Mutating a helical minibinder against a PilZ domain

Target, a bacterial PilZ domain-containing protein: MGMEKRKNERFLVGEEVIVALRNKSSRVGRVKDIGMGGLSFEHIYDEDLEHEPSKRDVSLWVDNFAIADIPCKVVYDIPINEPPEYDYLSVHFKTRRCGVQFELLTENQKSQLGFFLKKHTKGKI

Starting binder: MSKKEKKEISKEYAEELSEAAFQQMQLIVRQARKQTKDDDEINEVIDIKVGPYFKVMKKLRKQ

Co-folded model of the target and the binder:
């Protein structure tokens, strides 16, 4: 058992959801899955960006709904292959998958996240 | 309660996320331009990779 197990279910998002890790050099990406305890997202690596600051908050955005300043820590940020449906292009990107674990949520954030999971996701992972 | 309370709660964050999305769009275009001079390929990259951010940014900025 050397790795931390998830304590909450994760769900696939049912629509485009954008997430940003806070600050000037925010990692910005498209959410892949989300639950009460965290989320993962895909982003494009930019070699020219500075190192991330130590404090990290995630802001979640879908359509006209947002949850701001969710405290979190990055659990992993690893390279992944681009989706194969784009292989016909000569342009390729260094895509990464980043997983974050939420820290202590406020009651308002818990309510907002619960609402999001009910309305904007489709299936359990 | 006003239909705009969700908007007001996220007003400062909507601007921050919109700017982050815009910078992401610029990053995508810059990286594509380093790899091709073919305008048709650039347009395809915009449709596929930039479009989702552009759609969200438009909604954020209209609020």
């Amino acid at each position: 058992m050397g790795m931390e197990k998830r304590k909450n279910e994760r769900f696939l998002v049912g629509e485009e959801v954008i997430v940003a890790l806070r600050n000037k050099s925010s990692r910005v990406g498209r959410v892949k899955d989300i639950g009460m305890g965290g989320l993962s997202f895909e982003h494009i690596y930019d070699e020219d960006l500075e190192h991330e600051p130590s404090k990290r908050d995630v802001s979640l955005w879908v359509d006209n709904f947002a949850i701001a300043d969710i405290p979190c820590k990055v659990v992993y940020d690893i390279p992944i292959n681009e989706p194969p449906e784009y292989d016909y292009l000569s342009v390729h990107f260094k895509t990464r998958r980043c997983g974050v674990q939420f820290e202590l949520l406020t009651e308002n954030q818990k309510s907002q996240l619960g609402f999001f999971l009910k309305k904007h996701t489709k299936g359990k992972i | 309660m006003s239909k705009k309370e969700k908007k007001e709660i996220s007003k400062e964050y909507a601007e921050e996320l919109s700017e982050a999305a815009f910078q992401q769009m610029q990053l995508i275009v810059r990286q594509a331009r380093k790899q091709t001079k073919d305008d048709d390929e650039i347009n395809e990259v915009i449709d596929i990779k930039v479009g989702p951010y552009f759609k969200v940014m438009k909604k954020l900025r209209k609020q």

The binder's two helices lie across target strands and loops. Binder Ala14, Leu17 and Leu60 meet target Trp61, while binder Ile28 and Val45 meet target Phe93. Target Asp48, Asp63 and Glu82 form salt bridges with binder lysines. Every complex described here is a model, and every outcome is computed rather than measured.

Each mutant is built on the running best, initially the starting binder. Residues belong to the binder unless marked as the target's.

1. Gln23Asp + Gln31Trp + Gln35Thr + Gln63Ile scores far below the starting binder and yields no reliable docked arrangement. Gln31 and Gln35, in the first helix, had hydrogen-bonded to the backbone of target Tyr45 and His92. Losing these amides may matter, but the mutations cannot be separated.

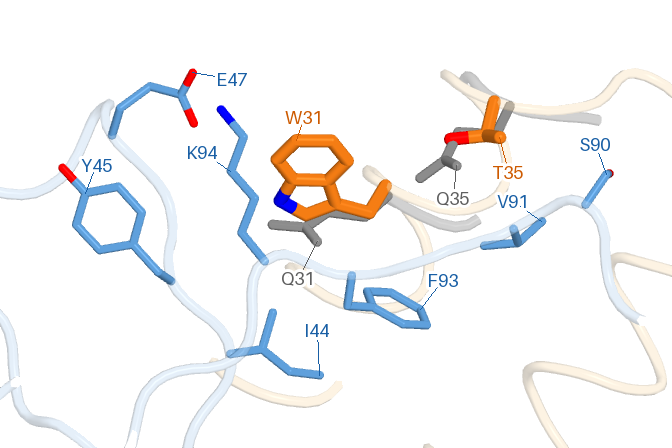
Gln31Trp and Gln35Thr near target Tyr45, Val91 and Phe93, with old side chains gray, new ones orange and target residues blue. Dashes in these pictures mark polar contacts in a single prediction; the text follows the consensus of the predictions, so the two can differ.

2. Lys6Gln + Tyr13Leu + Leu27Arg + Thr36Trp leaves predicted affinity about level. Arg27 bridges to target Glu50, and Leu13 gains a backbone hydrogen bond with target Trp61. However, the binder shifts, position 36 leaves target Val91, and Glu44 loses its bond to target Tyr88. Gains and losses may cancel, and the starting binder stays.

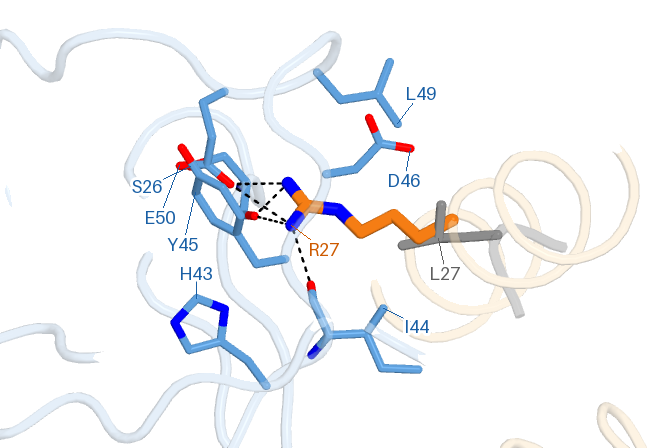
Leu27Arg beside target Ile44, Asp46 and Glu50.

3. Leu17Phe + Gln35Ile + Glu44Lys + Leu60Val underperforms in silico. Phe17 adds contact with target Ile18, but Ile35 and Lys44 lose hydrogen bonds to target His92 and Tyr88. The shorter Val60 only grazes target Trp61, so the losses plausibly outweigh the gain.

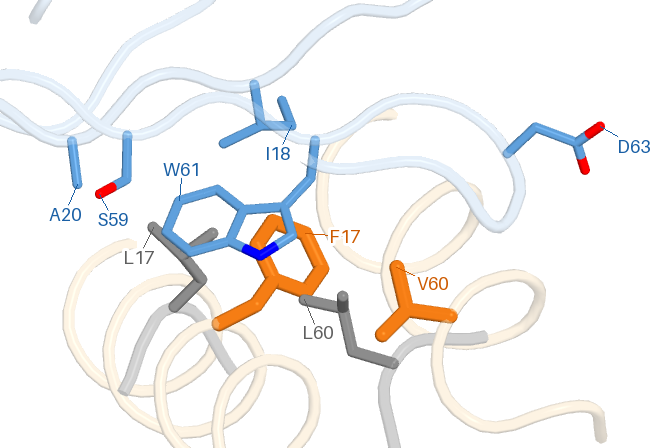
Leu17Phe and Leu60Val around target Ile18 and Trp61.

4. With Ile9Leu + Ser10Ile + Tyr13His + Ile48Val, computed binding goes up, and this becomes the running best. His13 keeps target Ala68, adds Ala66 and makes a backbone hydrogen bond with target Trp61. Val48 retains target Tyr86, while positions 9 and 10 make no lasting contact. Leu17, Ala20 and Leu27 gain nonpolar contacts, suggesting that the first helix sits more snugly.

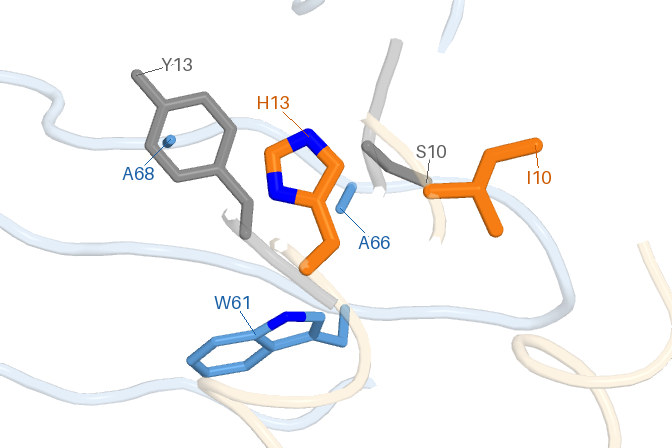
Tyr13His and Ser10Ile with target Trp61, Ala66 and Ala68, the old binder overlaid on the new pose.

5. Arg30Phe + Lys59Arg scores below the running best. Arg59 forms a salt bridge with target Asp63, but uncharged Phe30 gives up the one Arg30 made with target Asp46. The contacts just gained by Leu17, Ala20 and Leu27 also disappear. This acidic target loop may prefer a positive neighbor.

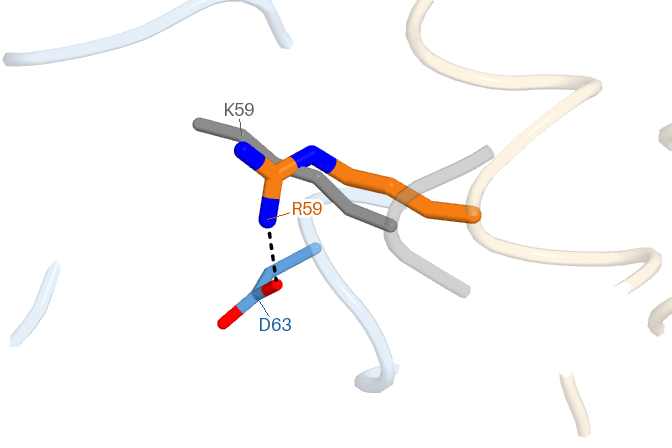
Lys59Arg beside target Asp63.

6. Predicted affinity increases with Arg30Lys + Val56Ile, and both are carried forward. Lys30 pairs with target Asp46 and Asp48, where arginine reached only Asp46. Ile56, in the second helix, keeps target Trp61 and Val62 but leaves Ile18. The added charge pairing is a plausible cause, though neither mutation is tested alone.

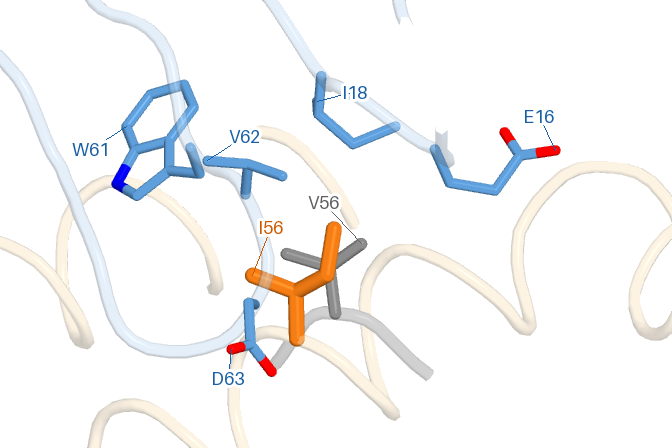
Val56Ile among target Ile18, Trp61 and Val62.

7. Gln35Val + Gln63Glu scores about level with the running best, which stays. Val35 still touches target Val91 but cannot hydrogen-bond to the backbone of target His92, so that bond appears dispensable. At the binder's tail, Glu63 maintains a hydrogen bond with target Asn64.

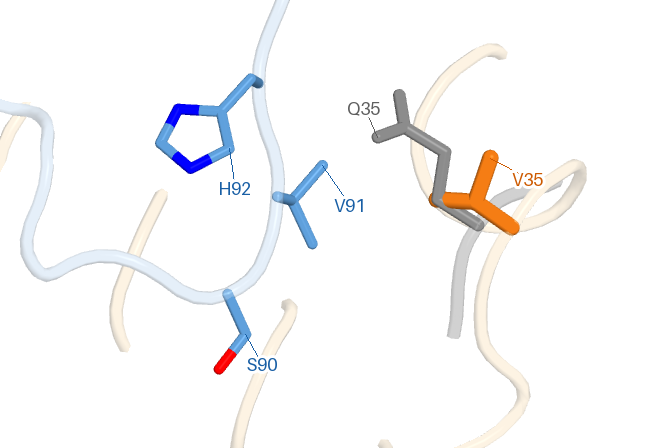
Gln35Val next to target Val91 and His92.

8. Computed binding holds steady with Leu27Ile + Val48Met, and neither is kept. Ile27 trades target Ile44 for Leu49, while Met48 rests against target Tyr86 as valine did. Both positions seem to accept some change of nonpolar shape.

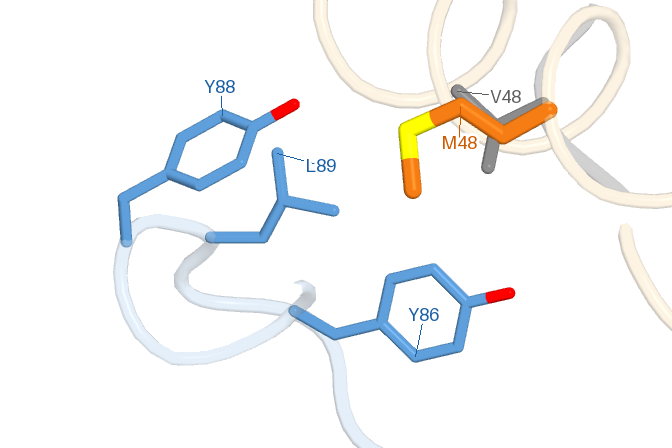
Val48Met near target Tyr86 and Leu89.

9. Glu16His + Tyr53Leu underperforms by a wide margin in silico, and the binder docks differently. Glu16 had a salt bridge with target Arg22 and a hydrogen bond with target Ser59, whereas His16 lies against target Tyr88. Leu53 loses the tyrosine's contacts with target Ile18 and Val28. Either loss could unseat the binder.

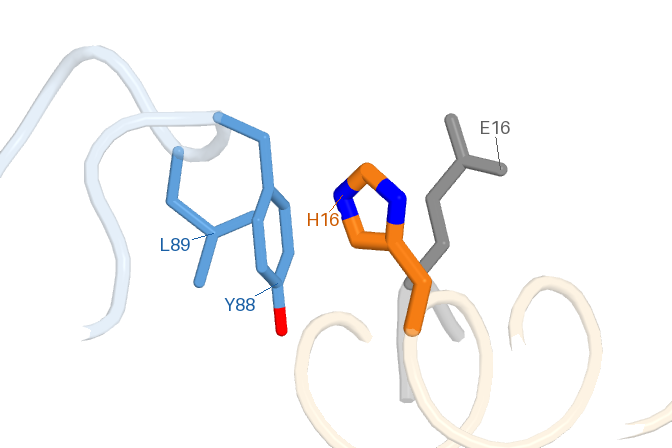
Glu16His with target Tyr88 and Leu89, the old binder overlaid on the new pose.

10. Predicted affinity decreases sharply with Leu27Met + Glu41Thr + Glu44Gly + Val48Ala. Met27 preserves leucine's contacts, but the other mutations shorten side chains along the second helix. Hydrogen bonds to target Ser90 and Tyr88 vanish, and Ala48 no longer reaches target Tyr86. Glycine may also destabilize the helix.

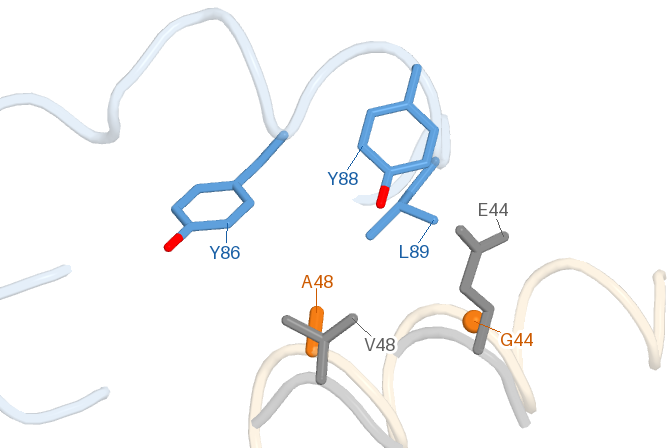
Val48Ala and Glu44Gly facing target Tyr86, Tyr88 and Leu89.

11. Glu16Gln + Leu27Asp scores far below the running best. Neutral Gln16 keeps target Trp61 but loses the salt bridge with target Arg22. Asp27 abandons target Ile44 and puts a negative charge beside target Asp46, where repulsion is likely.

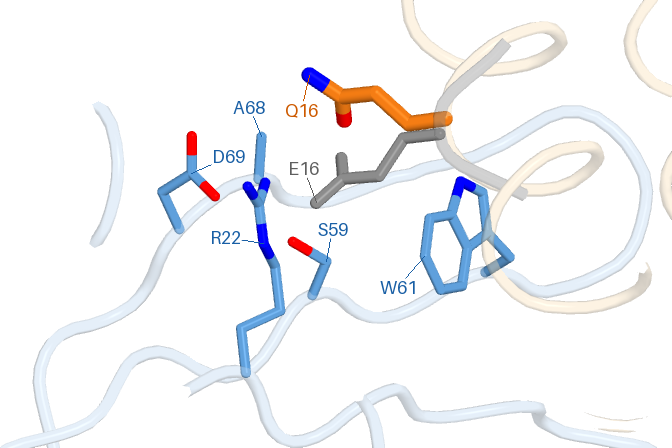
Glu16Gln near target Arg22, Ser59 and Trp61.

12. With Glu44Lys + Gln63Asp, computed binding goes down steeply and the binder settles in another position. Glu44 had hydrogen-bonded to target Tyr88, and Gln63 to the backbone of target Asn64. Neither replacement holds a contact. Lys44 also featured in mutant 3, which hints that it fits poorly.

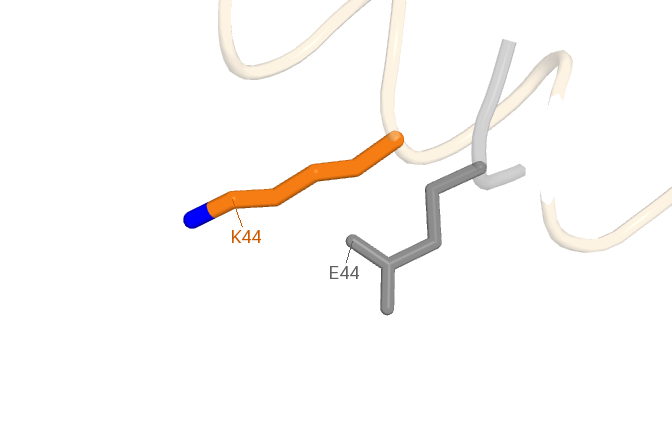
Glu44Lys, with the old binder overlaid on the new pose and no target residue near enough to draw.

13. Ile56Arg + Leu60Ile scores far lower, with no dependable pose. Ile56 had nestled against target Trp61 and Val62, and Leu60 against target Asn64. A long, charged arginine probably suits that nonpolar patch badly, although Ile60 may contribute.

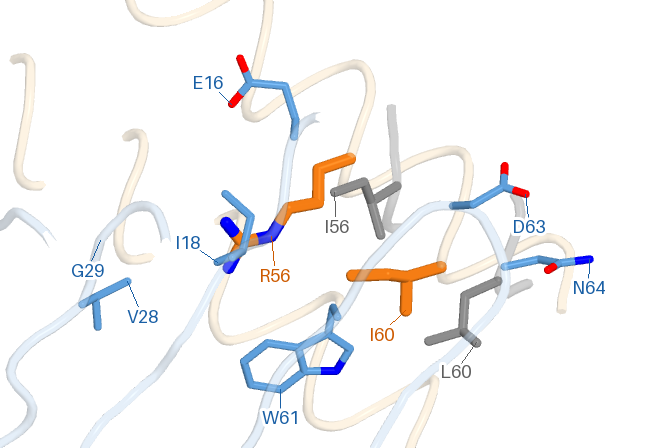
Ile56Arg and Leu60Ile overlaid on the earlier pose, near target Ile18, Trp61 and Asn64.

14. Phe54Lys + Lys55Glu leaves predicted affinity essentially unchanged and is not kept. Neither second-helix position engages the target before or after, which likely explains why such different chemistry is tolerated.

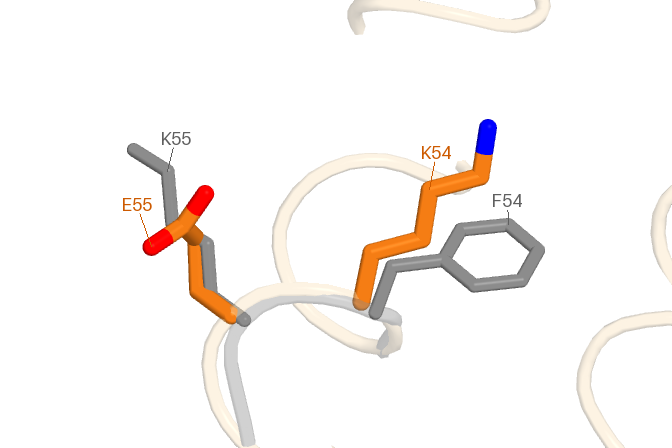
Phe54Lys and Lys55Glu, with no target residue near enough to draw.

15. Leu17Pro + Gln24His + Ile28Leu + Gln63Asp badly underperforms in silico, and its placement is uncertain. Leu17 had contacted target Ile18 and Trp61, and Ile28 had met target Ile44 and Phe93. Proline lacks the backbone NH a helix needs, making it a natural but unproven suspect.

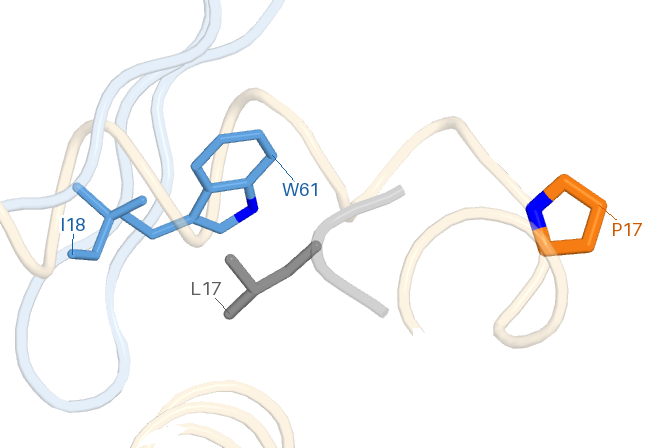
Leu17Pro overlaid on the earlier pose, beside target Ile18 and Trp61.

16. Predicted affinity decreases markedly with Leu17Met + Leu27Phe. Both touch more of the target, Met17 adding its Ala20 and Ser59, and Phe27 its Tyr45. Yet His13 loses its bond with target Trp61, and Glu16 loses target Ser59 and Trp61. The new side chains may displace their neighbors, so added contact need not help.

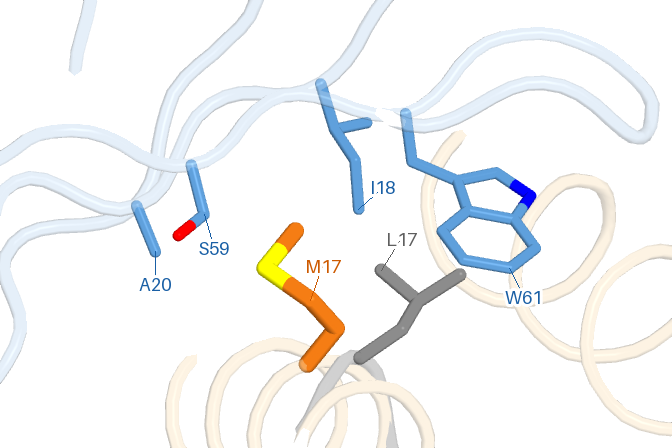
Leu17Met among target Ile18, Ala20, Ser59 and Trp61.

17. Ala20Val + Lys49Arg outperforms the running best in silico and replaces it. Val20 presents more nonpolar surface to target Val28. Arg49 keeps the salt bridge with target Glu82 and the contact with target Phe93, and adds target Tyr86. Its flat guanidinium group is well suited to aromatic neighbors, though either mutation could carry the gain.

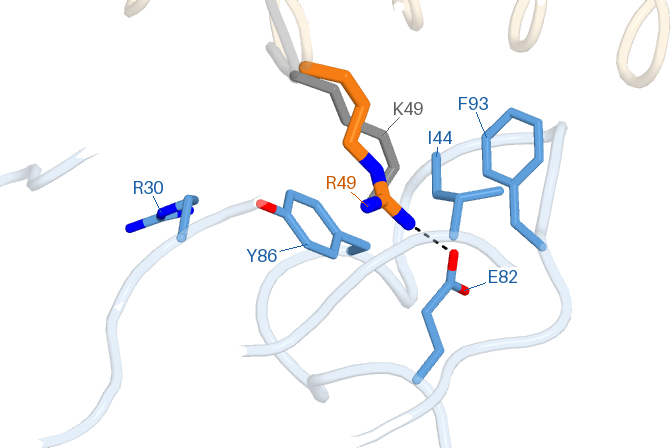
Lys49Arg among target Glu82, Tyr86 and Phe93.

18. Computed binding goes down sharply with Val20Ala + Leu27Ala + Glu41Arg + Leu60Val. Ala20 only brushes target Val28, Ala27 loses target Ile44, and Arg41 leaves target Ser90. Val60 exchanges target Asn64 and Phe65 for Trp61. Thinner packing at several places probably adds up.

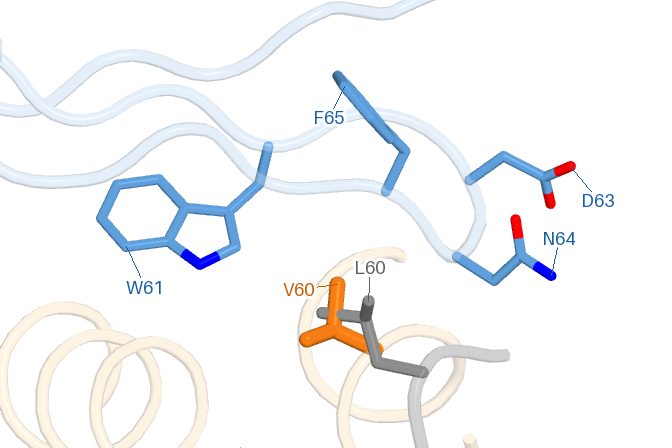
Leu60Val near target Trp61, Asn64 and Phe65.

The best design overall is mutant 17, which combines the mutations of mutants 4, 6 and 17. It scores far above the starting binder, and its interface is modeled with confidence.

Final binder: MSKKEKKELIKEHAEELSEVAFQQMQLIVKQARKQTKDDDEINEVIDVRVGPYFKIMKKLRKQ

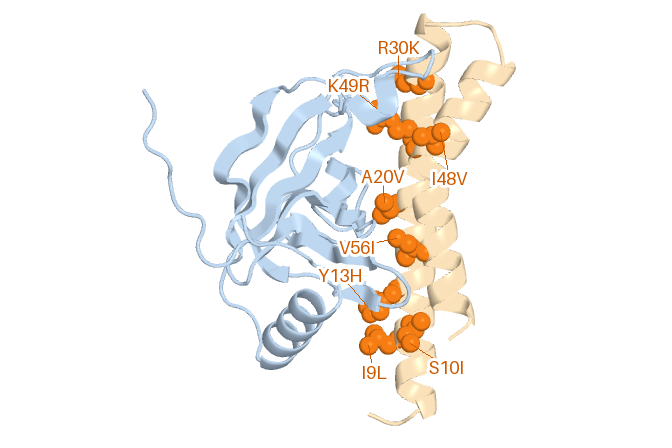
The final complex, with the target pale blue, the binder pale orange and side chains that differ from the start as orange spheres.

The predictions favor a binder that covers two nonpolar regions of the target. Leu17, Val20, Tyr53 and Ile56 cover target Ile18, Val28, Trp61 and Val62, flanked by His13 and Leu60. Leu27, Ile28, Val45 and Val48 cover target Ile44, Tyr86, Leu89, Val91 and Phe93. Medium-sized aliphatic side chains suit most of these positions, alongside the aromatic ring at 53.

Around these regions, the models favor positive residues at 30, 49 and 59, facing target Asp48, Glu82 and Asp63. They also favor retaining Gln31 for the target backbone and the glutamates at 16, 41 and 44. Positions 35, 54 and 55 appear more forgiving.

The changes to avoid are inferred from combined mutations. Lower predicted affinity accompanies an acid at 27, lysine at 44, arginine at 56, proline in the first helix, and trimming of side chains at 27, 44, 48 or 60 down to alanine, glycine or, at 60, valine.